Editing an antibody Fv against a YdhG-like protein

The target, a YdhG-like domain-containing protein from Cytophagales, presents a largely helical site where hydrophobic side chains lie among charged and amide groups. An antibody has to cover the greasy patches while giving their polar neighbours something to replace the water they lose. Every structure and binding outcome here is computed, and none comes from experiment.

Target sequence: MATNKTTETNQSVTDFINAVADETKRIDSFRIVELMQIQTGFEPKMWGASIVGFGSYHYKYDSGREGNAPLVGFSPRANALTLYLGTFERKDELLQKLGKHKIGKGCVYIKNLRDVDADVLKEMVTLSVKRSL

Starting Fv: VH: EVQLQESGPSLVKPSQTLSLTCSVTGDKSTYNARSWIRKFPGNKLEYMGYINLLGRANYHPSLKSRISITRDTSKNQYYLQLNSVTTEDTATYYCASGGFRVWGAGTTVTVSS VL: DIVLTQSPATLSVTPGDSVSLSCRASQSVGFLLHWYQQKSHESPRLLIKYFSELESGIPSRFSGSGSGTDFTLSINSVETEDFGMYFCQQSWGGPFTFGGGTKLEIK

The predicted pose of the binder on its target:
Amino acid sequence: MATNKTTETNQSVTDFINAVADETKRIDSFRIVELMQIQTGFEPKMWGASIVGFGSYHYKYDSGREGNAPLVGFSPRANALTLYLGTFERKDELLQKLGKHKIGKGCVYIKNLRDVDADVLKEMVTLSVKRSL
Amino acid sequence: EVQLQESGPSLVKPSQTLSLTCSVTGDKSTYNARSWIRKFPGNKLEYMGYINLLGRANYHPSLKSRISITRDTSKNQYYLQLNSVTTEDTATYYCASGGFRVWGAGTTVTVSS
Amino acid sequence: DIVLTQSPATLSVTPGDSVSLSCRASQSVGFLLHWYQQKSHESPRLLIKYFSELESGIPSRFSGSGSGTDFTLSINSVETEDFGMYFCQQSWGGPFTFGGGTKLEIK
């Protein structure tokens, strides 16, 4: 049975990003790695097949299911760069300052980095990690 | 306008601890990591490490056993401490910010008896 | 550590010449390769970020290209103010590293 649980893997982050066909998305993905690595202090790791994650925390649901998840991460997808940012105070304020984006279930979608304010994104990443520390 | 200024001794004796301060003005953002870089005689640059907003420091492995990078956010100051120096630590020391867009003027430290 | 090898070590040119400086990484750094200039008695100055993006205020005669492990800084029609040291730097892997530098000097 294929598991739906996303786990950290030994897959190369570089190989994954280099396989992204769209050049703008590929370049932006490397820039997000740099941004998230610096703001979090964690090395990038692959989580499942398509998520580049930073840091790790343990979770346990009321059902007894447990595992680990990255503190923050992103995934280059066909239509967007998906940012996995947590919930934190001031998130709505910062989203209003971020630039072009869409909100999804537990994530933020951006088309490319030139559409967003880099300093706002850095702040959002930092505050996301603080929620877990 | 962001400005960085290094300060500290210009001469340190072998086996002592080198302590430098980076003072930052014009940048109140707490979201920029602060870095220390040094330039050896002969123009070789070495990235020593950084400290980020979370207070998490990341060091060059060759220095890890004797380096400490710390901060005082209320003074907007960042500190480098390098223990057990030798003459091979003679260099110009720089602090930098904003993805290395802004560098301090540098301070030259000579390690000599 | 990711080693950045710059070549040539020294490049002697006459103002008006066009030049290319090479930076080769020991493993892929993707597009996270940056170029700095350092003139005598000055701090390093960022020229090119993310392999090819010109930093604000840098003359358009500077350009960057490459990807992965092989990167080039090009200067079209060198001016007298361009003489000095040039360094590449990668920000993919910790620790971040610099190349050994290329000295651009007047012939």

Residues are numbered sequentially along each chain, not by an antibody scheme. Each mutant is built on and compared with the working design, initially this Fv.

Mutant 1. VL G94R replaces a CDR-L3 glycine that only grazes target Q37 and E43. Predicted binding is stronger, and the edit joins the working design. The arginine packs against Q37, while VL H34 loses its hydrogen bond to target E34. A long side chain probably covers surface that glycine leaves bare.

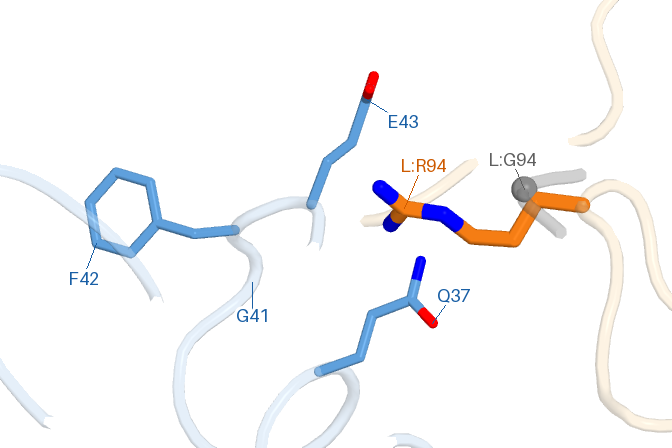
VL G94R near target Q37 and E43, with the old side chain gray, the new one orange and target residues blue. In every panel, a dashed line is a polar contact in that particular model; the text goes by what most predictions agree on, which may be fewer bonds.

Mutant 2. VL F51Y+W92Y changes a CDR-L2 phenylalanine resting on target I27 and a CDR-L3 tryptophan lying against target T14, F30 and V33. The pair underperforms badly in silico and is dropped. No reliable pose emerges. Both edits bring hydroxyls to largely nonpolar contacts, but this mutant cannot apportion the blame.

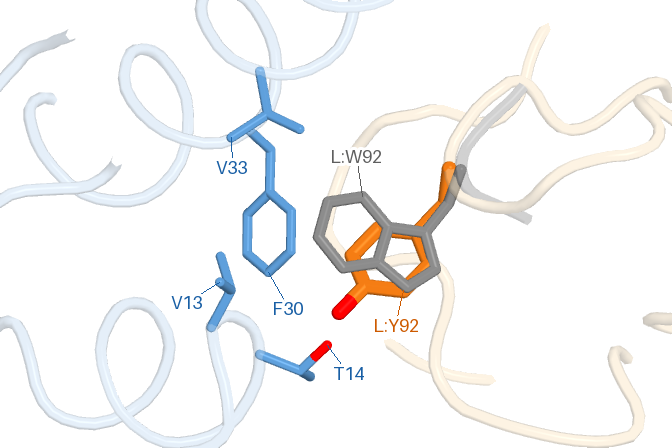
VL W92Y overlaid on the working design's pose, with target V13, T14, F30 and V33.

Mutant 3. VL L32Y alters a CDR-L1 leucine packed against target F30 and E34. The result is a large predicted loss, so leucine stays. The Fv cannot be placed with confidence, perhaps because a long, rigid ring does not fit where leucine does.

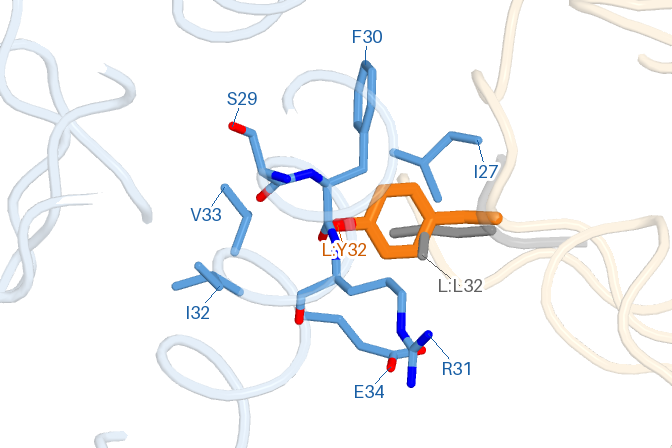
VL L32Y superimposed on the working design's pose, near target F30, R31 and E34.

Mutant 4. VL F31W enlarges the neighbouring CDR-L1 ring, which touches target R26, I27 and F30. This is a much poorer predicted binder and is discarded. Its binding geometry is uncertain, but the indole may be too bulky to lie against this helix.

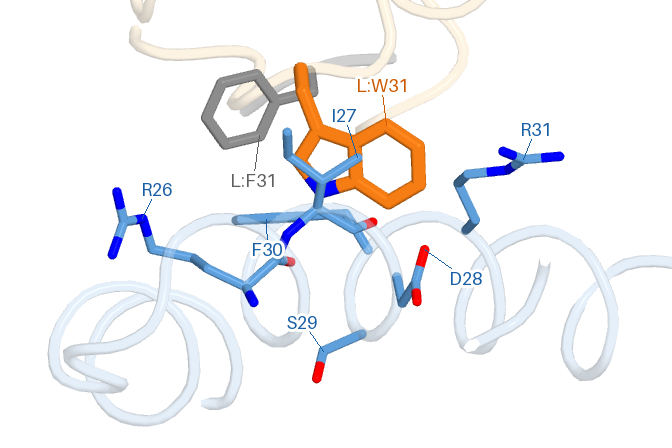
VL F31W placed on the working design's pose, beside target R26, I27 and F30.

Mutant 5. VH R34W+VL L32Y pairs a change to a CDR-H1 arginine that has no steady target contact with replacement of the leucine on target F30 and E34. Predicted binding is far weaker, and neither edit is kept. Again there is no dependable pose. L32Y alone already causes a large loss, so we learn only that R34W does not rescue it.

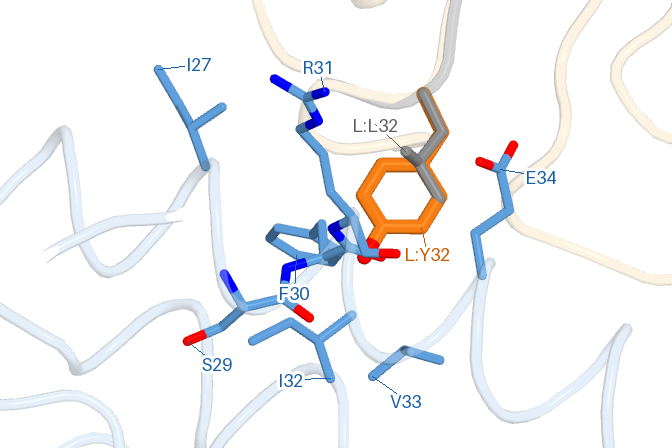
VL L32Y from the double mutant, overlaid on the working design's pose near target F30 and E34.

Mutant 6. VL R94L swaps the arginine lying on target Q37 for a shorter, nonpolar residue. It underperforms in silico, and arginine remains. Leucine still packs on Q37. VL H34 regains its bond to target E34, VL W92 makes a backbone hydrogen bond to Q37, and VH Y31 reaches target K122, but VL F51 loses target I27. These mixed changes give no clear explanation, though arginine may better suit the polar surroundings, which include target E43.

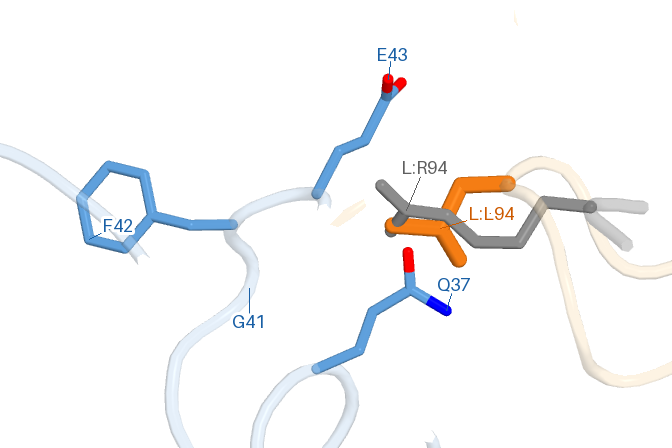
VL R94L beside target Q37, G41, F42 and E43.

Mutant 7. VH L54Q puts an amide in place of a CDR-H2 leucine that packs on target T126, V129 and K130. Predicted binding is about the same, and the working design stands. Glutamine trades that packing for a hydrogen bond to the target Q39 backbone, while VH Y50 loses its bond to the target Q37 backbone. The gains and losses seem to cancel.

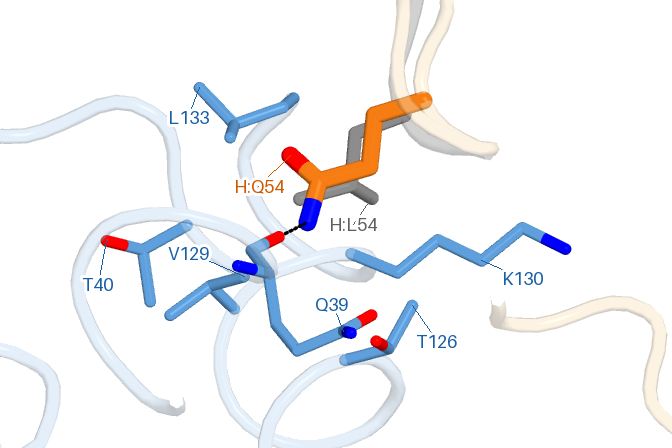
VH L54Q among target Q39, T126, V129 and K130.

Mutant 8. VH Y50F removes the hydroxyl from a CDR-H2 tyrosine that hydrogen-bonds to the target Q37 backbone and packs on target I38. The edit is roughly neutral in silico and is not adopted. The ring keeps its I38 contact, VL R94 and the VL W92 backbone form hydrogen bonds to Q37, and VL H34 bonds to target E34. The hydroxyl looks dispensable, possibly because other groups compensate.

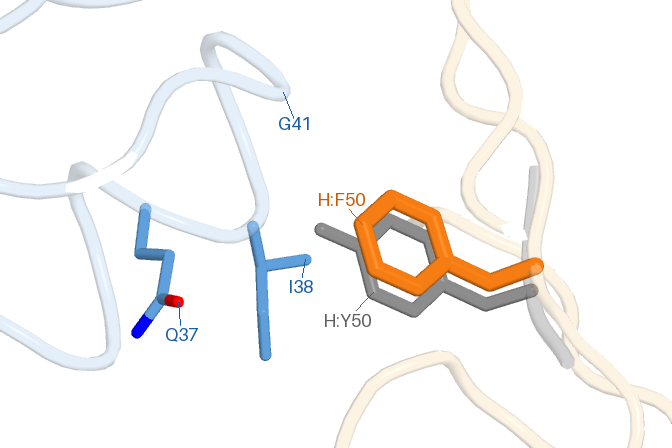
VH Y50F next to target Q37, I38 and G41.

Mutant 9. VL F31V shrinks the CDR-L1 residue that lies on target R26, I27 and F30. This is a better predicted binder and becomes the working design. Valine gives up R26 but keeps I27 and F30. Taken with the tryptophan result, this suggests that a compact hydrophobic group sits more comfortably here than a ring, even though it touches less.

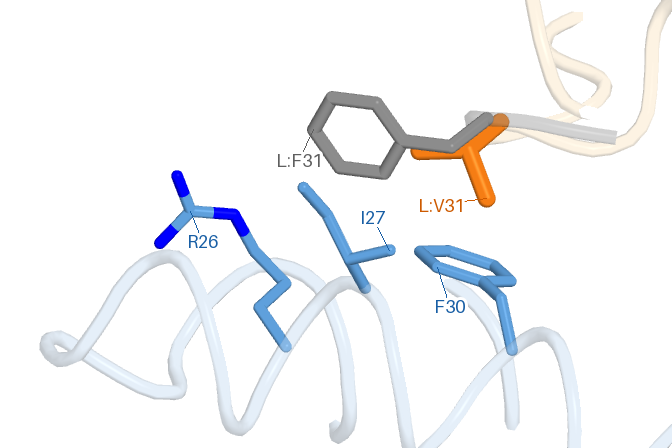
VL F31V against target R26, I27 and F30.

Mutant 10. VL L32Y returns, now with valine next door and the leucine still on target F30 and E34. Predicted binding is much weaker, and leucine is retained. No trustworthy pose is found, so trimming VL position 31 apparently makes no room for tyrosine at 32.

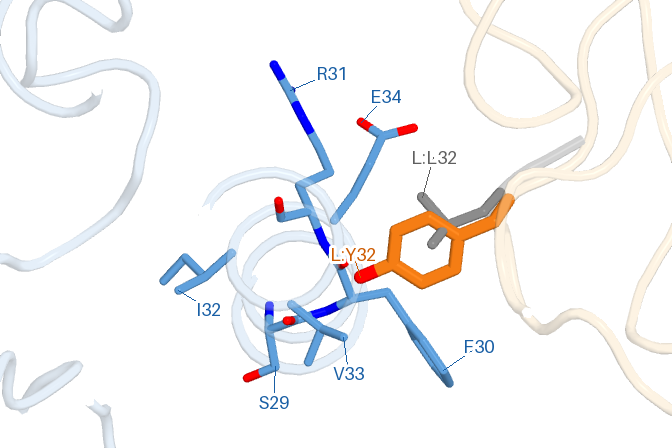
VL L32Y laid over the working design's pose, with target F30, R31 and E34.

Mutant 11. VL W92Y, this time alone, replaces the indole spanning target V13, T14, F30 and V33. It brings a predicted loss and is set aside. Tyrosine keeps F30 and hydrogen-bonds to T14, but no longer packs on either valine. The new bond probably cannot repay the lost hydrophobic coverage.

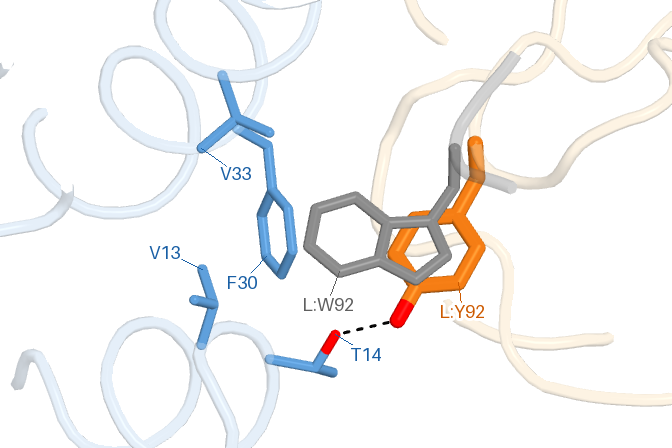
VL W92Y facing target V13, T14, F30 and V33.

Mutant 12. VL S91P changes a CDR-L3 serine that both packs against and hydrogen-bonds to target E34. The mutant is a far poorer predicted binder, so serine stays. The Fv adopts a different pose, in which proline merely brushes target I38 and Q39. Proline cannot donate a hydrogen bond to the carboxylate and also constrains the loop, and either effect could be responsible.

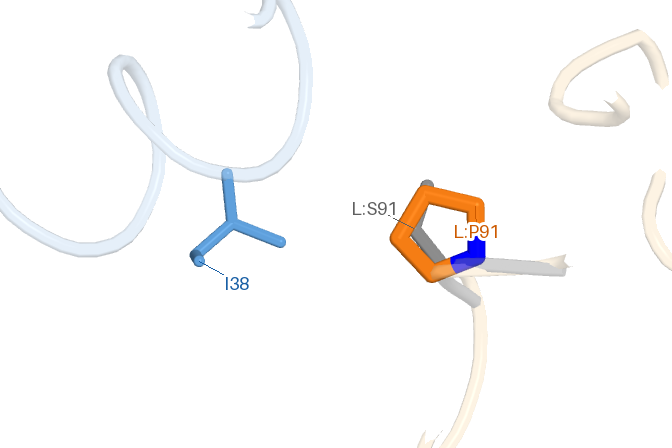
VL S91P near target I38, with the working design superimposed on the mutant's pose.

Mutant 13. VL L32H tries a smaller, polar ring in place of the leucine on target F30 and E34. The predicted loss is large, and the edit is rejected. Histidine hydrogen-bonds to target Q39 and packs on target T126, but only because the whole pose has changed. Like tyrosine, it is flat and carries a polar group, which suggests that the original fit depends on leucine's branched, nonpolar shape.

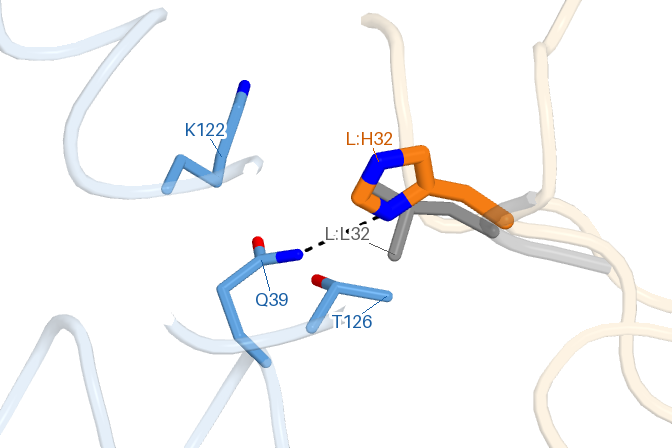
VL L32H near target Q39, K122 and T126, with the working design superimposed on the mutant's pose.

Mutant 14. VH L53G+VL S28D alters a CDR-H2 leucine now scarcely touching target T126 and a CDR-L1 serine at the fringe of target T14 and N18. The pair outperforms the working design in silico, and both edits are carried forward. Aspartate packs on T14 and hydrogen-bonds to N18, while glycine remains marginal at T126. VH Y31 gains packing on target L127 and loses its hydrogen bond to target E123. The aspartate contacts are a plausible cause, but neither edit is tested alone.

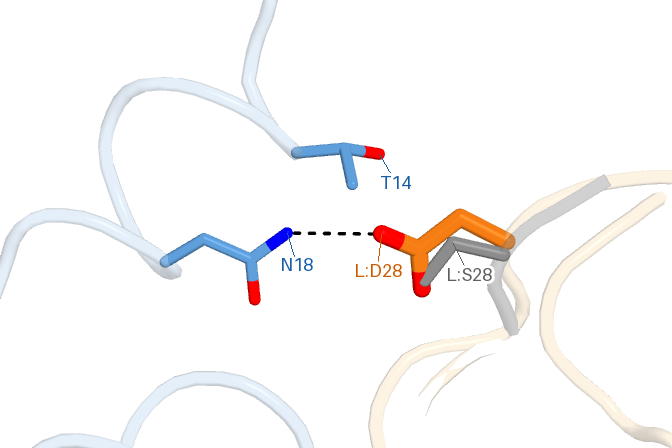
VL S28D beside target T14 and N18.

Mutant 15. VL G30P stiffens CDR-L1 at a glycine that skims target F30. Predicted binding is essentially unchanged, and glycine stays. Proline packs on F30, but VL L32 loses that contact and VL D28 lets go of target T14 and N18. The loop appears to exchange one grip for another.

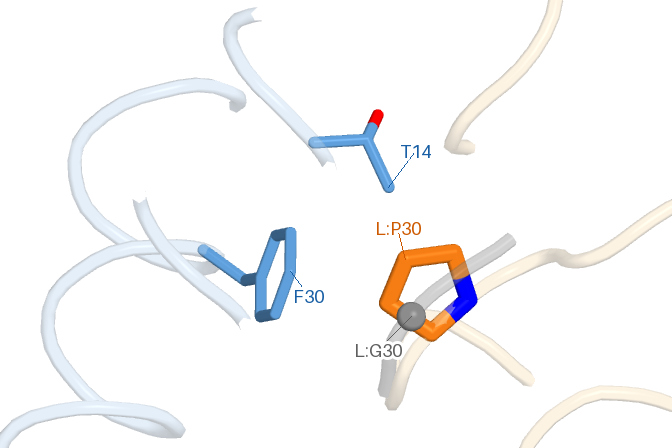
VL G30P near target T14 and F30.

The best design overall is mutant 14, carrying VH L53G and VL S28D+F31V+G94R. Its modelled interface is confident, and its predicted binding is far stronger than that of the starting Fv.

Final Fv: VH: EVQLQESGPSLVKPSQTLSLTCSVTGDKSTYNARSWIRKFPGNKLEYMGYINGLGRANYHPSLKSRISITRDTSKNQYYLQLNSVTTEDTATYYCASGGFRVWGAGTTVTVSS VL: DIVLTQSPATLSVTPGDSVSLSCRASQDVGVLLHWYQQKSHESPRLLIKYFSELESGIPSRFSGSGSGTDFTLSINSVETEDFGMYFCQQSWGRPFTFGGGTKLEIK

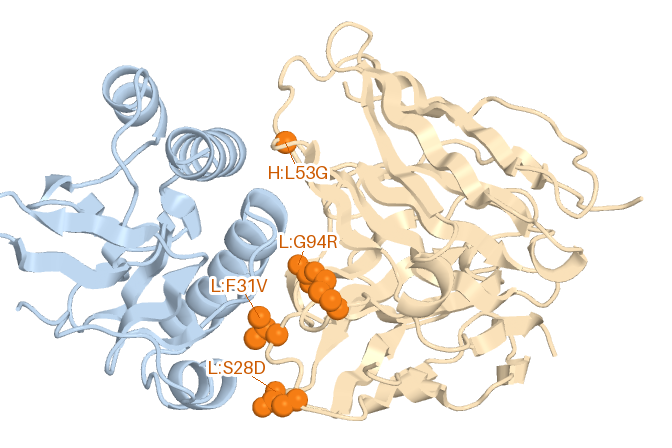
The final complex, with the target pale blue, the Fv pale orange and side chains that differ from the start as orange spheres.

The predictions favor a close, size-matched fit around target F30: compact valine at VL 31, leucine at VL 32, and tryptophan at VL 92 to reach target V13 and V33. Target E34 takes hydrogen bonds from VL S91 and VL Y50. At the polar margins, arginine is preferred at VL 94, and aspartate at VL 28 pairs with target N18, although its benefit is seen only together with VH L53G.

Other contacts persist without being tested directly. VL E53 forms a salt bridge with target R31, VL F96 covers target I38, VH N52 bonds to the backbone of target I38 and Q39, and VH Y31 and R56 rest on target T126 and F42, respectively. There is some latitude at VH 50, which accepts either tyrosine or phenylalanine, and at VH 54, which accepts leucine or glutamine.

The models argue against tryptophan at VL 31, polar rings at VL 32, proline at VL 91, leucine at VL 94, and giving up the indole's coverage at VL 92 for a hydrogen bond.